# Side-chain swaps in a minibinder against a DUF6707 family protein

The target was a DUF6707 family protein from an unclassified Flavobacterium.

Target sequence: MIDLLEEIKNKYSKKNIQSLCTKLQKKCSFKSENDIDNLKNLAFWMYILGDTDNTLKLIDLTKDVDFDGKYNIWDYIHTMWALKSRILREKGDVDEAKKVSSAITLNDLTPNKFFDTPEKIKSYRENFIKRTTYEGIGYHEEIENELSNGDIKGANVWRLGSIMKYIRYKEEGIYPDLIEKDDLIEKEINEFIDIVKRT

Starting binder: GKEKFLQLVLVIKAKMQETKERFSDTSLAEQVKAIVEEYLAKVDELKASGVYDEKAARKIYIDFMKAIKKLVMS

The predicted pose of the binder on its target:
Amino acid sequence: MIDLLEEIKNKYSKKNIQSLCTKLQKKCSFKSENDIDNLKNLAFWMYILGDTDNTLKLIDLTKDVDFDGKYNIWDYIHTMWALKSRILREKGDVDEAKKVSSAITLNDLTPNKFFDTPEKIKSYRENFIKRTTYEGIGYHEEIENELSNGDIKGANVWRLGSIMKYIRYKEEGIYPDLIEKDDLIEKEINEFIDIVKRT
Amino acid sequence: GKEKFLQLVLVIKAKMQETKERFSDTSLAEQVKAIVEEYLAKVDELKASGVYDEKAARKIYIDFMKAIKKLVMS
């Protein structure tokens, strides 16, 4: 881990990448929700910058992490696995992508207190469908609001979240028709990637 | 209580069956099926014990998920 983070710090001068690498070099406990969230964010920044080799190296650090019943750790790891599945699919390794993506849906439907009865699961699924139909997958309103206030950094936090949601739900494959209804999300993602690569 | 435990068992078993179906068109289909059968048996044994221990049921599912992760990521 430490050698990988030092390589990334030497390759990229962007302040957010330097900060994430420094935080993870000082401390990275795979039982810490905050540390795994930082790892997830770094992996997605590597992907946005087109560095798929370092993206996969970062994600593969999670292969030995135990699921100690902490839902957020599972959620963050499975968001990274969705990114791995997407990268494998982009490389044409469809069979391996399918194996990884098939493991992801286990976490969205885990029997924690928010999903521990059939009625709660039904309610969650109905609310997801209703909200996504109305709002789309992306954080479109939140991004527009931050930009209207001149807060480019705040908008980029929402853009990063939009990429994560899009990749997560696209690779899960549960509601493909619903995901396709967000006709702005792919344009927003591509524009963000272009902006980040130029700056 | 008993009702919450029985609701949790229904969810766990449904998710284990869903996992089996999601892997059914992969090269891991038979290995996942074997893991699902093993862990469904553990859930049934816990239910038959009459203890209605929700933490034990969650532990069985967590261990099932670890077994699936190990199979996929090994």

All structures and outcomes here were computed by structure prediction rather than measured, and real binding may differ.

## Threonine 26 to glutamate

The first mutant changed the binder's threonine 26 to glutamate, and the predicted result was a large loss of binding. Thr26, in the loop after helix 1, had only grazed the target's Lys98, Lys99 and Ser102. Neighboring lysines might seem to welcome an acid, but the mutant could not be placed reliably, and those slight contacts did not explain why.

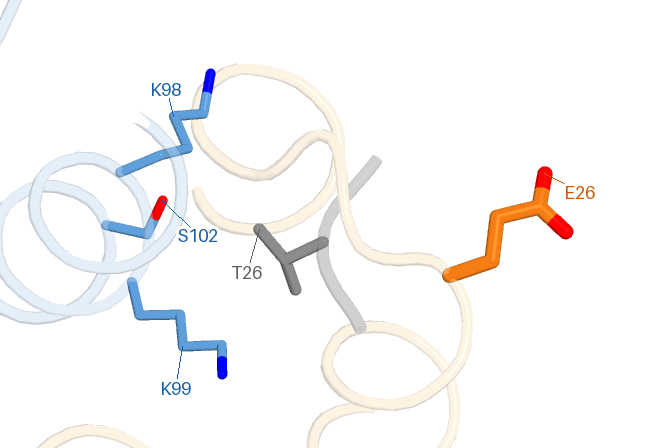
Threonine 26 to glutamate, overlaid on the earlier pose near Lys98, Lys99 and Ser102, with the old side chain gray, the new one orange and target residues blue. These views use one predicted model apiece and draw its polar contacts as dashes; some don't hold up in repeat predictions, and the text doesn't count them.

## Glutamine 7 to threonine

Introduced into helix 1, glutamine 7 to threonine was a predicted setback. Gln7 had rested against the target's Thr117 and Pro118. The shorter threonine hydrogen-bonded to the target's Asp116 backbone but gave up Pro118, and the binder's Leu8 and Val11 also lost contacts along this stretch, probably outweighing the new bond.

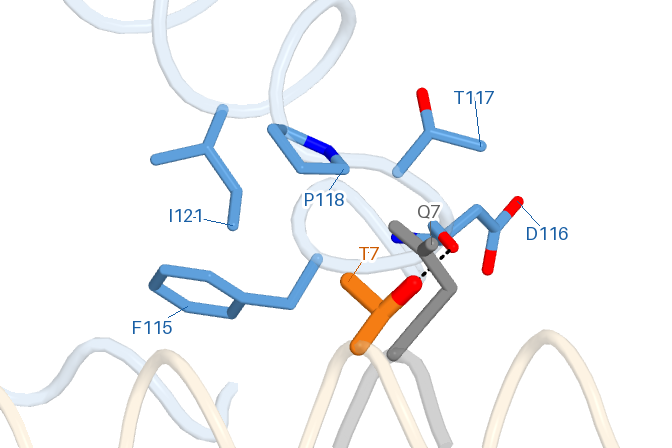
Glutamine 7 to threonine, with target residues Phe115 through Pro118 and Ile121.

## Leucine 28 to histidine

Leucine 28 to histidine, placed in the working design, shifted predicted binding sharply for the worse. Leu28, in helix 2, had lain against the target's Lys99, whose long aliphatic stem can suit a nonpolar partner. With the more polar ring there, no trustworthy complex emerged.

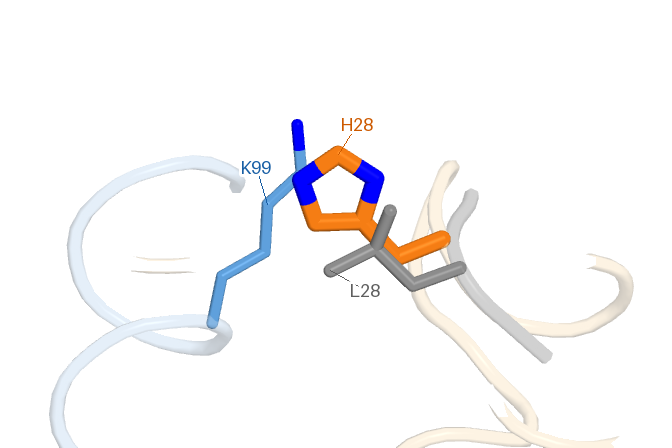
Leucine 28 to histidine, beside the target's Lys99.

## Glutamine 7 to methionine

For the glutamine 7 to methionine mutant, the prediction was weaker binding. Methionine kept the target's Pro118 but lost Thr117. Farther along helix 1, the binder's Glu18 lost its salt bridge to the target's Arg125, suggesting that the swap disturbed how the helix sat.

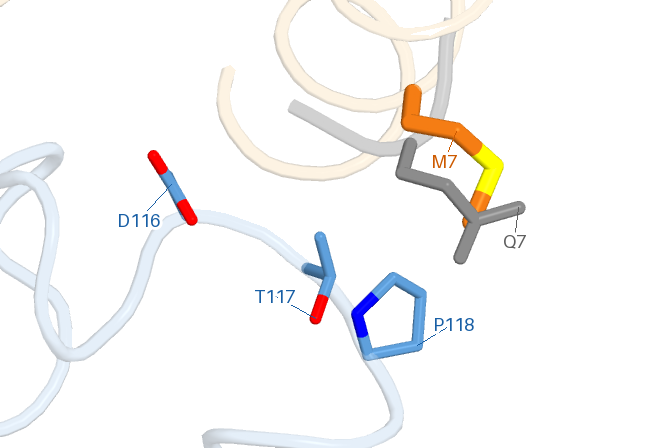
Glutamine 7 to methionine, with the target's Asp116, Thr117 and Pro118.

## Lysine 69 to arginine

In helix 3, lysine 69 to arginine was a neutral change for modelled binding. Lys69 had hydrogen-bonded to the backbone of the target's Lys63 and Val65 while touching Phe67 and Trp81. Arginine occupied much the same site, keeping only the Val65 bond, and the binder's Lys15 gained a bond to the target's Asp108 backbone. The working design kept its lysine.

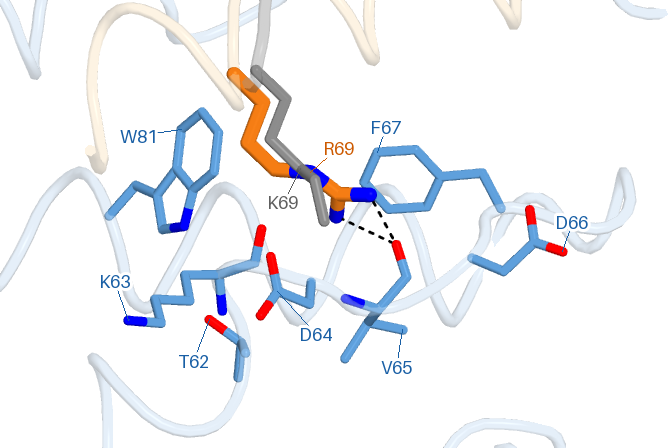
Lysine 69 to arginine, with target residues Thr62 through Phe67 and Trp81.

## Arginine 22 to asparagine and tyrosine 61 to glutamine

Together, arginine 22 to asparagine and tyrosine 61 to glutamine cut predicted binding severely. From helix 1, Arg22 had hydrogen-bonded to the target's Ser101, Ser102, Thr105 and Glu172; from helix 3, Tyr61 had leaned on the target's Pro111. Asparagine lacks arginine's reach and glutamine lacks a ring, so either swap could explain why the mutant found no convincing position.

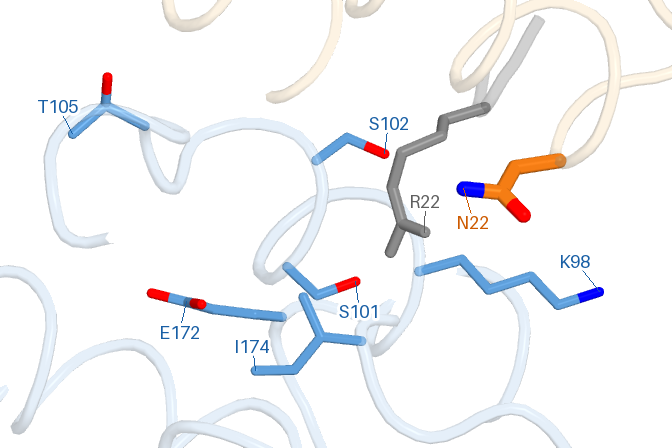
Arginine 22 to asparagine, with the target's Lys98, Ser101, Ser102, Thr105, Glu172 and Ile174.

## Glutamine 7 to methionine and isoleucine 12 to methionine

Combining glutamine 7 to methionine with isoleucine 12 to methionine gave a loss in predicted binding. Met7 touched both Thr117 and Pro118 of the target this time, but Met12 gave up isoleucine's faint contact with the target's Pro111. The binder's Glu18 again lost its salt bridge, as with Met7 alone, so Met12 was not necessarily at fault.

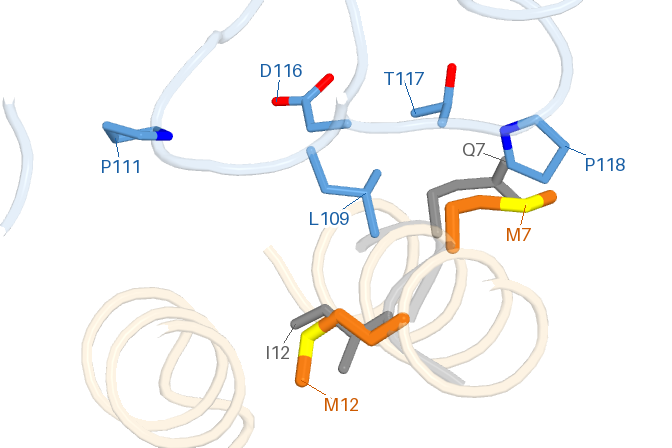
Glutamine 7 and isoleucine 12 to methionine, with the target's Leu109, Pro111, Asp116, Thr117 and Pro118.

## Glutamate 18 to serine

Glutamate 18 to serine was a setback for computed binding. Serine, short and uncharged, made no lasting contact where glutamate had paired with the target's Arg125. This was more direct evidence that the salt bridge contributed.

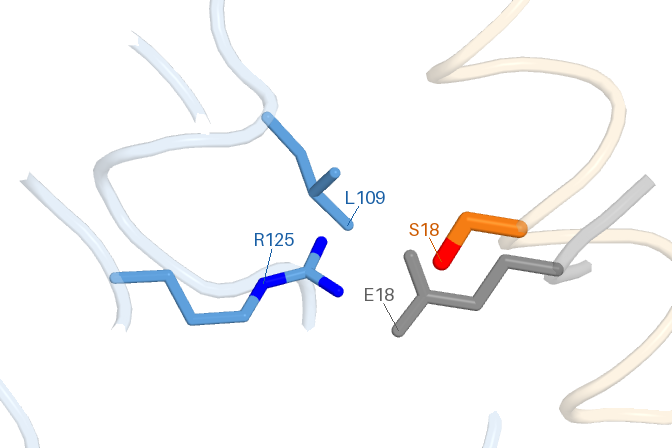
Glutamate 18 to serine, with the target's Leu109 and Arg125.

## Leucine 28 to lysine

Placed in the working design, leucine 28 to lysine moved predicted binding far downward, leaving no dependable model of the complex. Repulsion from the target's Lys99 was plausible, but histidine had fared similarly, so losing the nonpolar leucine was the simpler shared explanation.

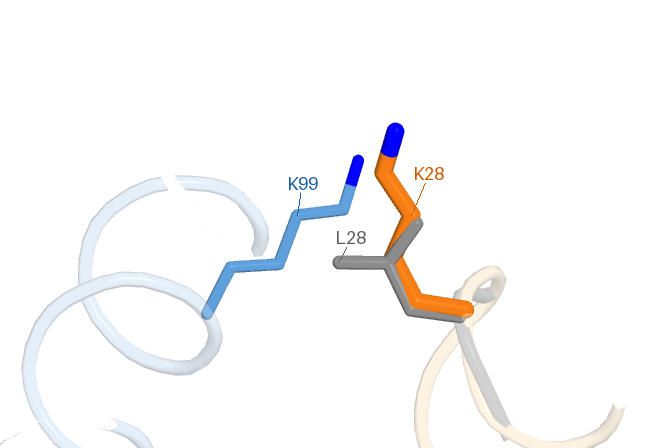
Leucine 28 to lysine, overlaid on the earlier pose beside the target's Lys99.

## Glutamate 54 to lysine

The glutamate 54 to lysine mutant showed a predicted gain over the working design. Glu54, in helix 3, had made no persistent target contact, whereas lysine formed a salt bridge with the target's Asp116. Reversing the charge probably suited this acidic neighbor, and the swap was carried forward.

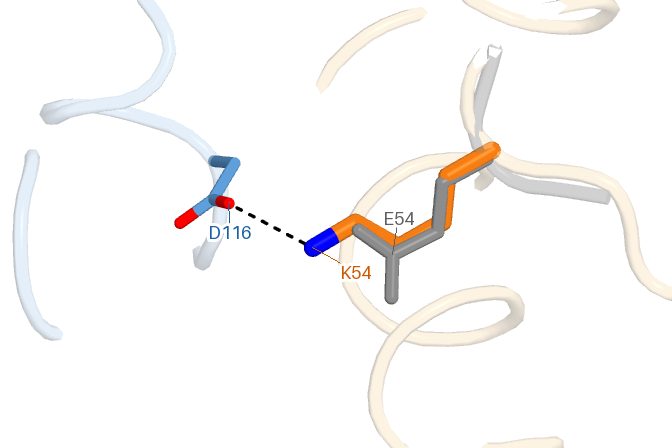
Glutamate 54 to lysine, with the target's Asp116.

## Lysine 69 to histidine

Introduced next, lysine 69 to histidine was an improvement for predicted binding. Lysine had been hydrogen-bonding to the backbone of the target's Thr62, Lys63 and Val65. Histidine instead nestled among the target's Trp74, His78 and Trp81, hydrogen-bonding to His78, while the binder's Ile12 settled against the target's Pro111. A compact polar ring seemed to fit this aromatic cluster better than lysine or arginine. His69 joined the working design.

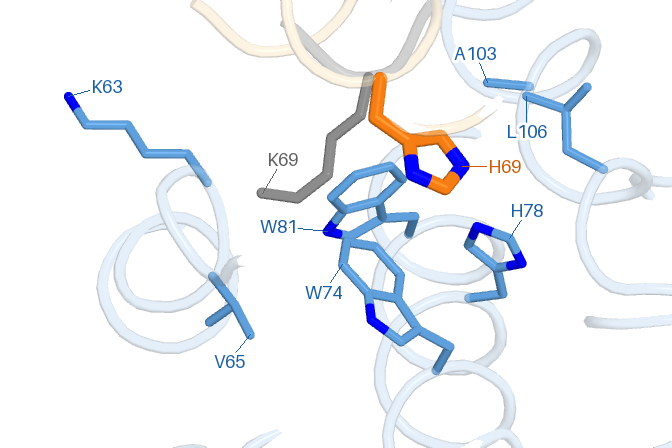
Lysine 69 to histidine, with the target's Lys63, Val65, Trp74, His78, Trp81, Ala103 and Leu106.

## Aspartate 63 to glutamate

Aspartate 63 to glutamate left predicted binding about where it was. Neither acid engaged the target from this helix 3 position. The binder's Arg58 and Tyr61 lost touch with the target's Asn112 and Thr110, respectively, at no evident cost, and the swap was not retained.

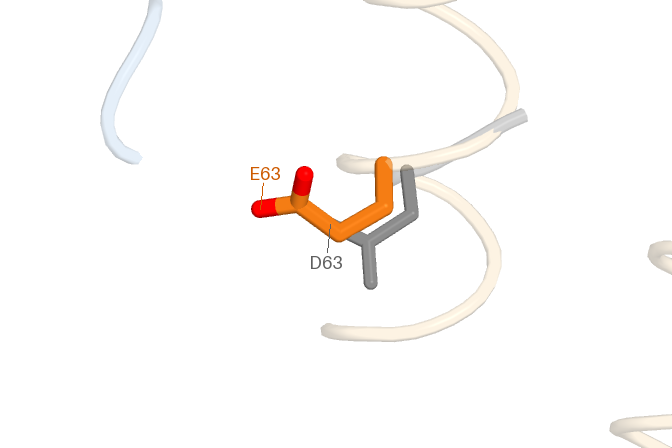
Aspartate 63 to glutamate, with no target residue near enough to draw.

## Lysine 15 to isoleucine and phenylalanine 23 to alanine

With lysine 15 to isoleucine and phenylalanine 23 to alanine, both in helix 1, the result was a large predicted loss. Lys15 had bonded to the target's Asp108 backbone and touched Pro111, while Phe23 had covered the target's Ser102 and Ala103. The mutant, lacking both that hydrogen-bond donor and the ring, could not be positioned with confidence. The swaps' separate effects remained unknown.

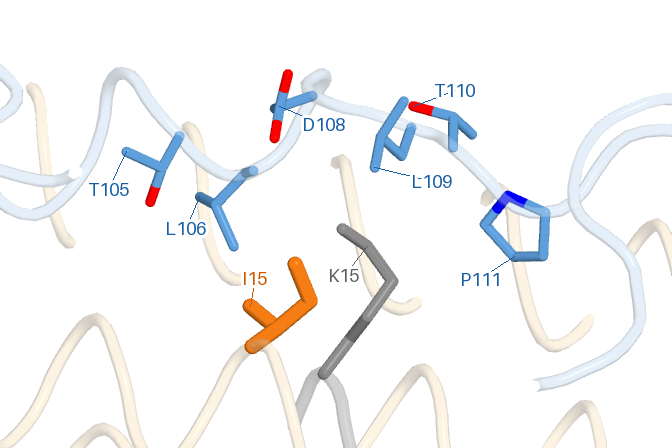
Lysine 15 to isoleucine, overlaid on the earlier pose with the target's Thr105, Leu106 and Asp108 through Pro111.

## Leucine 40 to glutamate

In helix 2, leucine 40 to glutamate was neutral for modelled binding. Neither side chain made steady contact with the target. The binder's Lys15 and Tyr61 picked up the target's Leu109 while its Gln7 and Leu8 shed contacts, changes that may have offset each other. Leu40 stayed.

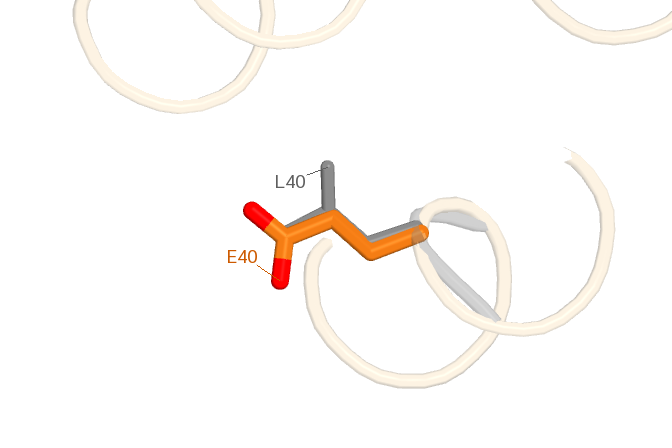
Leucine 40 to glutamate, with the old binder overlaid on the new pose and no target residue near enough to draw.

## Isoleucine 68 to methionine

Isoleucine 68 to methionine shifted computed binding unfavorably. From helix 3, Ile68 had met the target's Leu106, a nonpolar contact that methionine did not keep. The binder's Leu8 also lost the target's Pro111, and its His69 lost Trp74. The stiffer, branched isoleucine may have helped seat its neighbors.

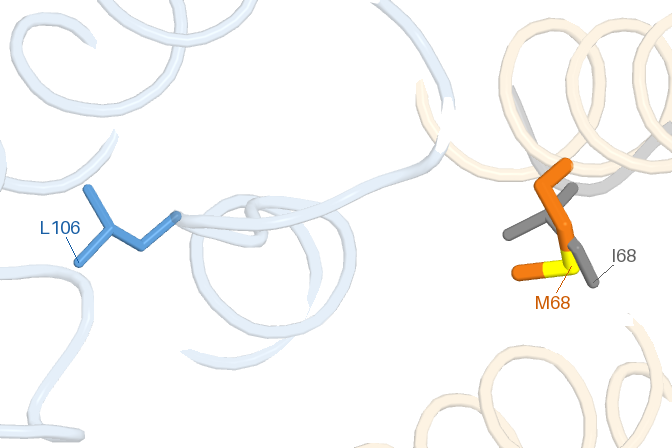
Isoleucine 68 to methionine, beside the target's Leu106.

## Methionine 73 to tyrosine

For methionine 73 to tyrosine, near the end of helix 3, the prediction was parity with the working design. Tyrosine preserved methionine's contacts with the target's Lys63 and Trp81 and added hydrogen bonds to Asp60 and Lys84. The binder's Lys15 gained a bond too, but its Arg58, Tyr61 and Lys66 lost contacts, perhaps cancelling the benefit. Met73 was kept.

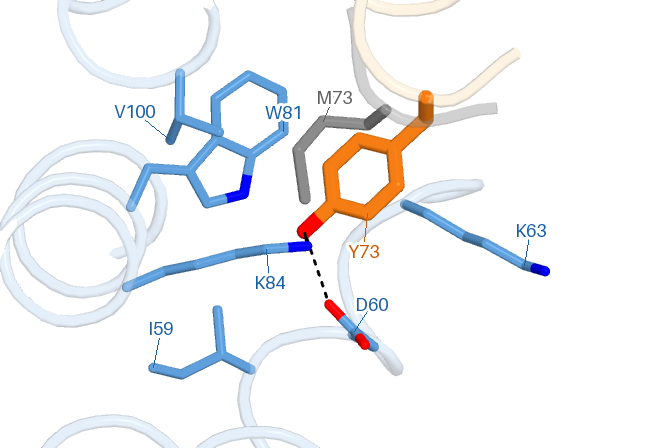
Methionine 73 to tyrosine, with the target's Ile59, Asp60, Lys63, Trp81, Lys84 and Val100.

## Alanine 41 to lysine and lysine 66 to arginine

Introduced together, alanine 41 to lysine and lysine 66 to arginine improved predicted binding, and both were kept. Position 41, in helix 2, made no steady target contact before or after. In helix 3, Arg66 preserved lysine's hydrogen bond to the target's Phe67 backbone and touched Asp66, though without lysine's salt bridge. The binder's Arg58 also lost the target's Asn112. These contacts did not account for the gain, and neither swap could be credited alone.

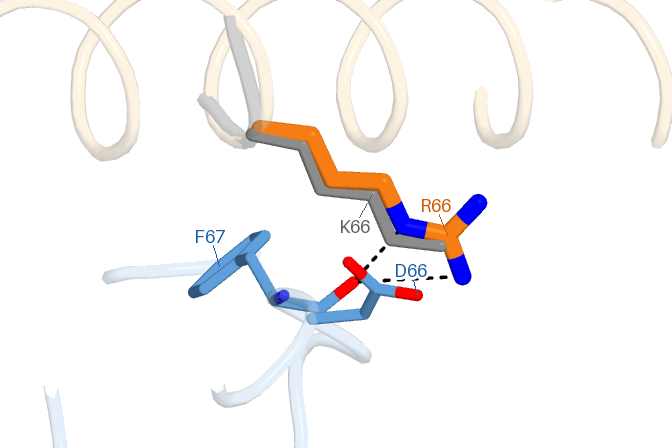
Lysine 66 to arginine, with the target's Asp66 and Phe67.

## The final design and what the target wants

The best design carried Lys41, Lys54, Arg66 and His69. Its interface was confidently modelled, and its predicted binding was far better than the starting binder's.

Final binder: GKEKFLQLVLVIKAKMQETKERFSDTSLAEQVKAIVEEYLKKVDELKASGVYDKKAARKIYIDFMRAIHKLVMS

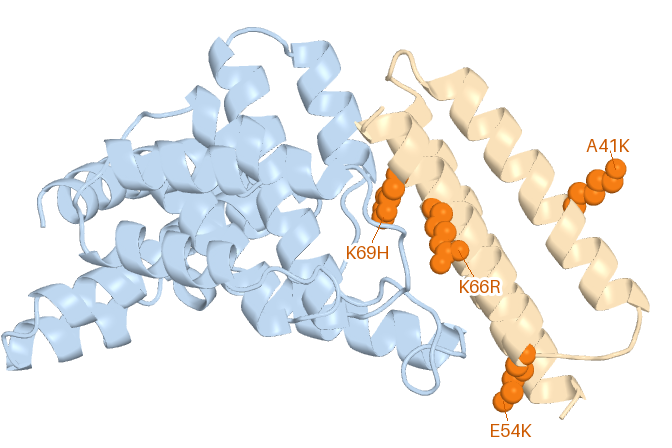
The final complex, with the target pale blue, the binder pale orange and side chains differing from the start as orange spheres.

Along binder helix 1, the predictions favored glutamine at 7 beside the target's Thr117 and Pro118, and an acid at 18 facing Arg125. The binder's nonpolar Leu8, Val11 and Ile12 gathered around the target's Pro111. Binder residues Lys15, Arg22, Phe23 and Tyr61 also carried the interface, supplying long hydrogen-bond donors and aromatic rings, although they were tested only in pairs. Near the target's Lys98 and Lys99, the predictions preferred the binder's small Thr26 and nonpolar Leu28.

On helix 3, they favored histidine at 69 among the target's aromatics, branched isoleucine at 68, and either methionine or tyrosine at 73 against the target's Trp81. A basic side chain at 66 met the target's Phe67 backbone. Lysine at 54 was favored too, although its salt bridge to the target's Asp116 was not evident in the final model.

The predictions argued most strongly against glutamate at binder position 26, histidine or lysine at 28, and the paired swaps at 22 and 61 or at 15 and 23. Threonine or methionine at 7, serine at 18 and methionine at 68 carried smaller predicted costs.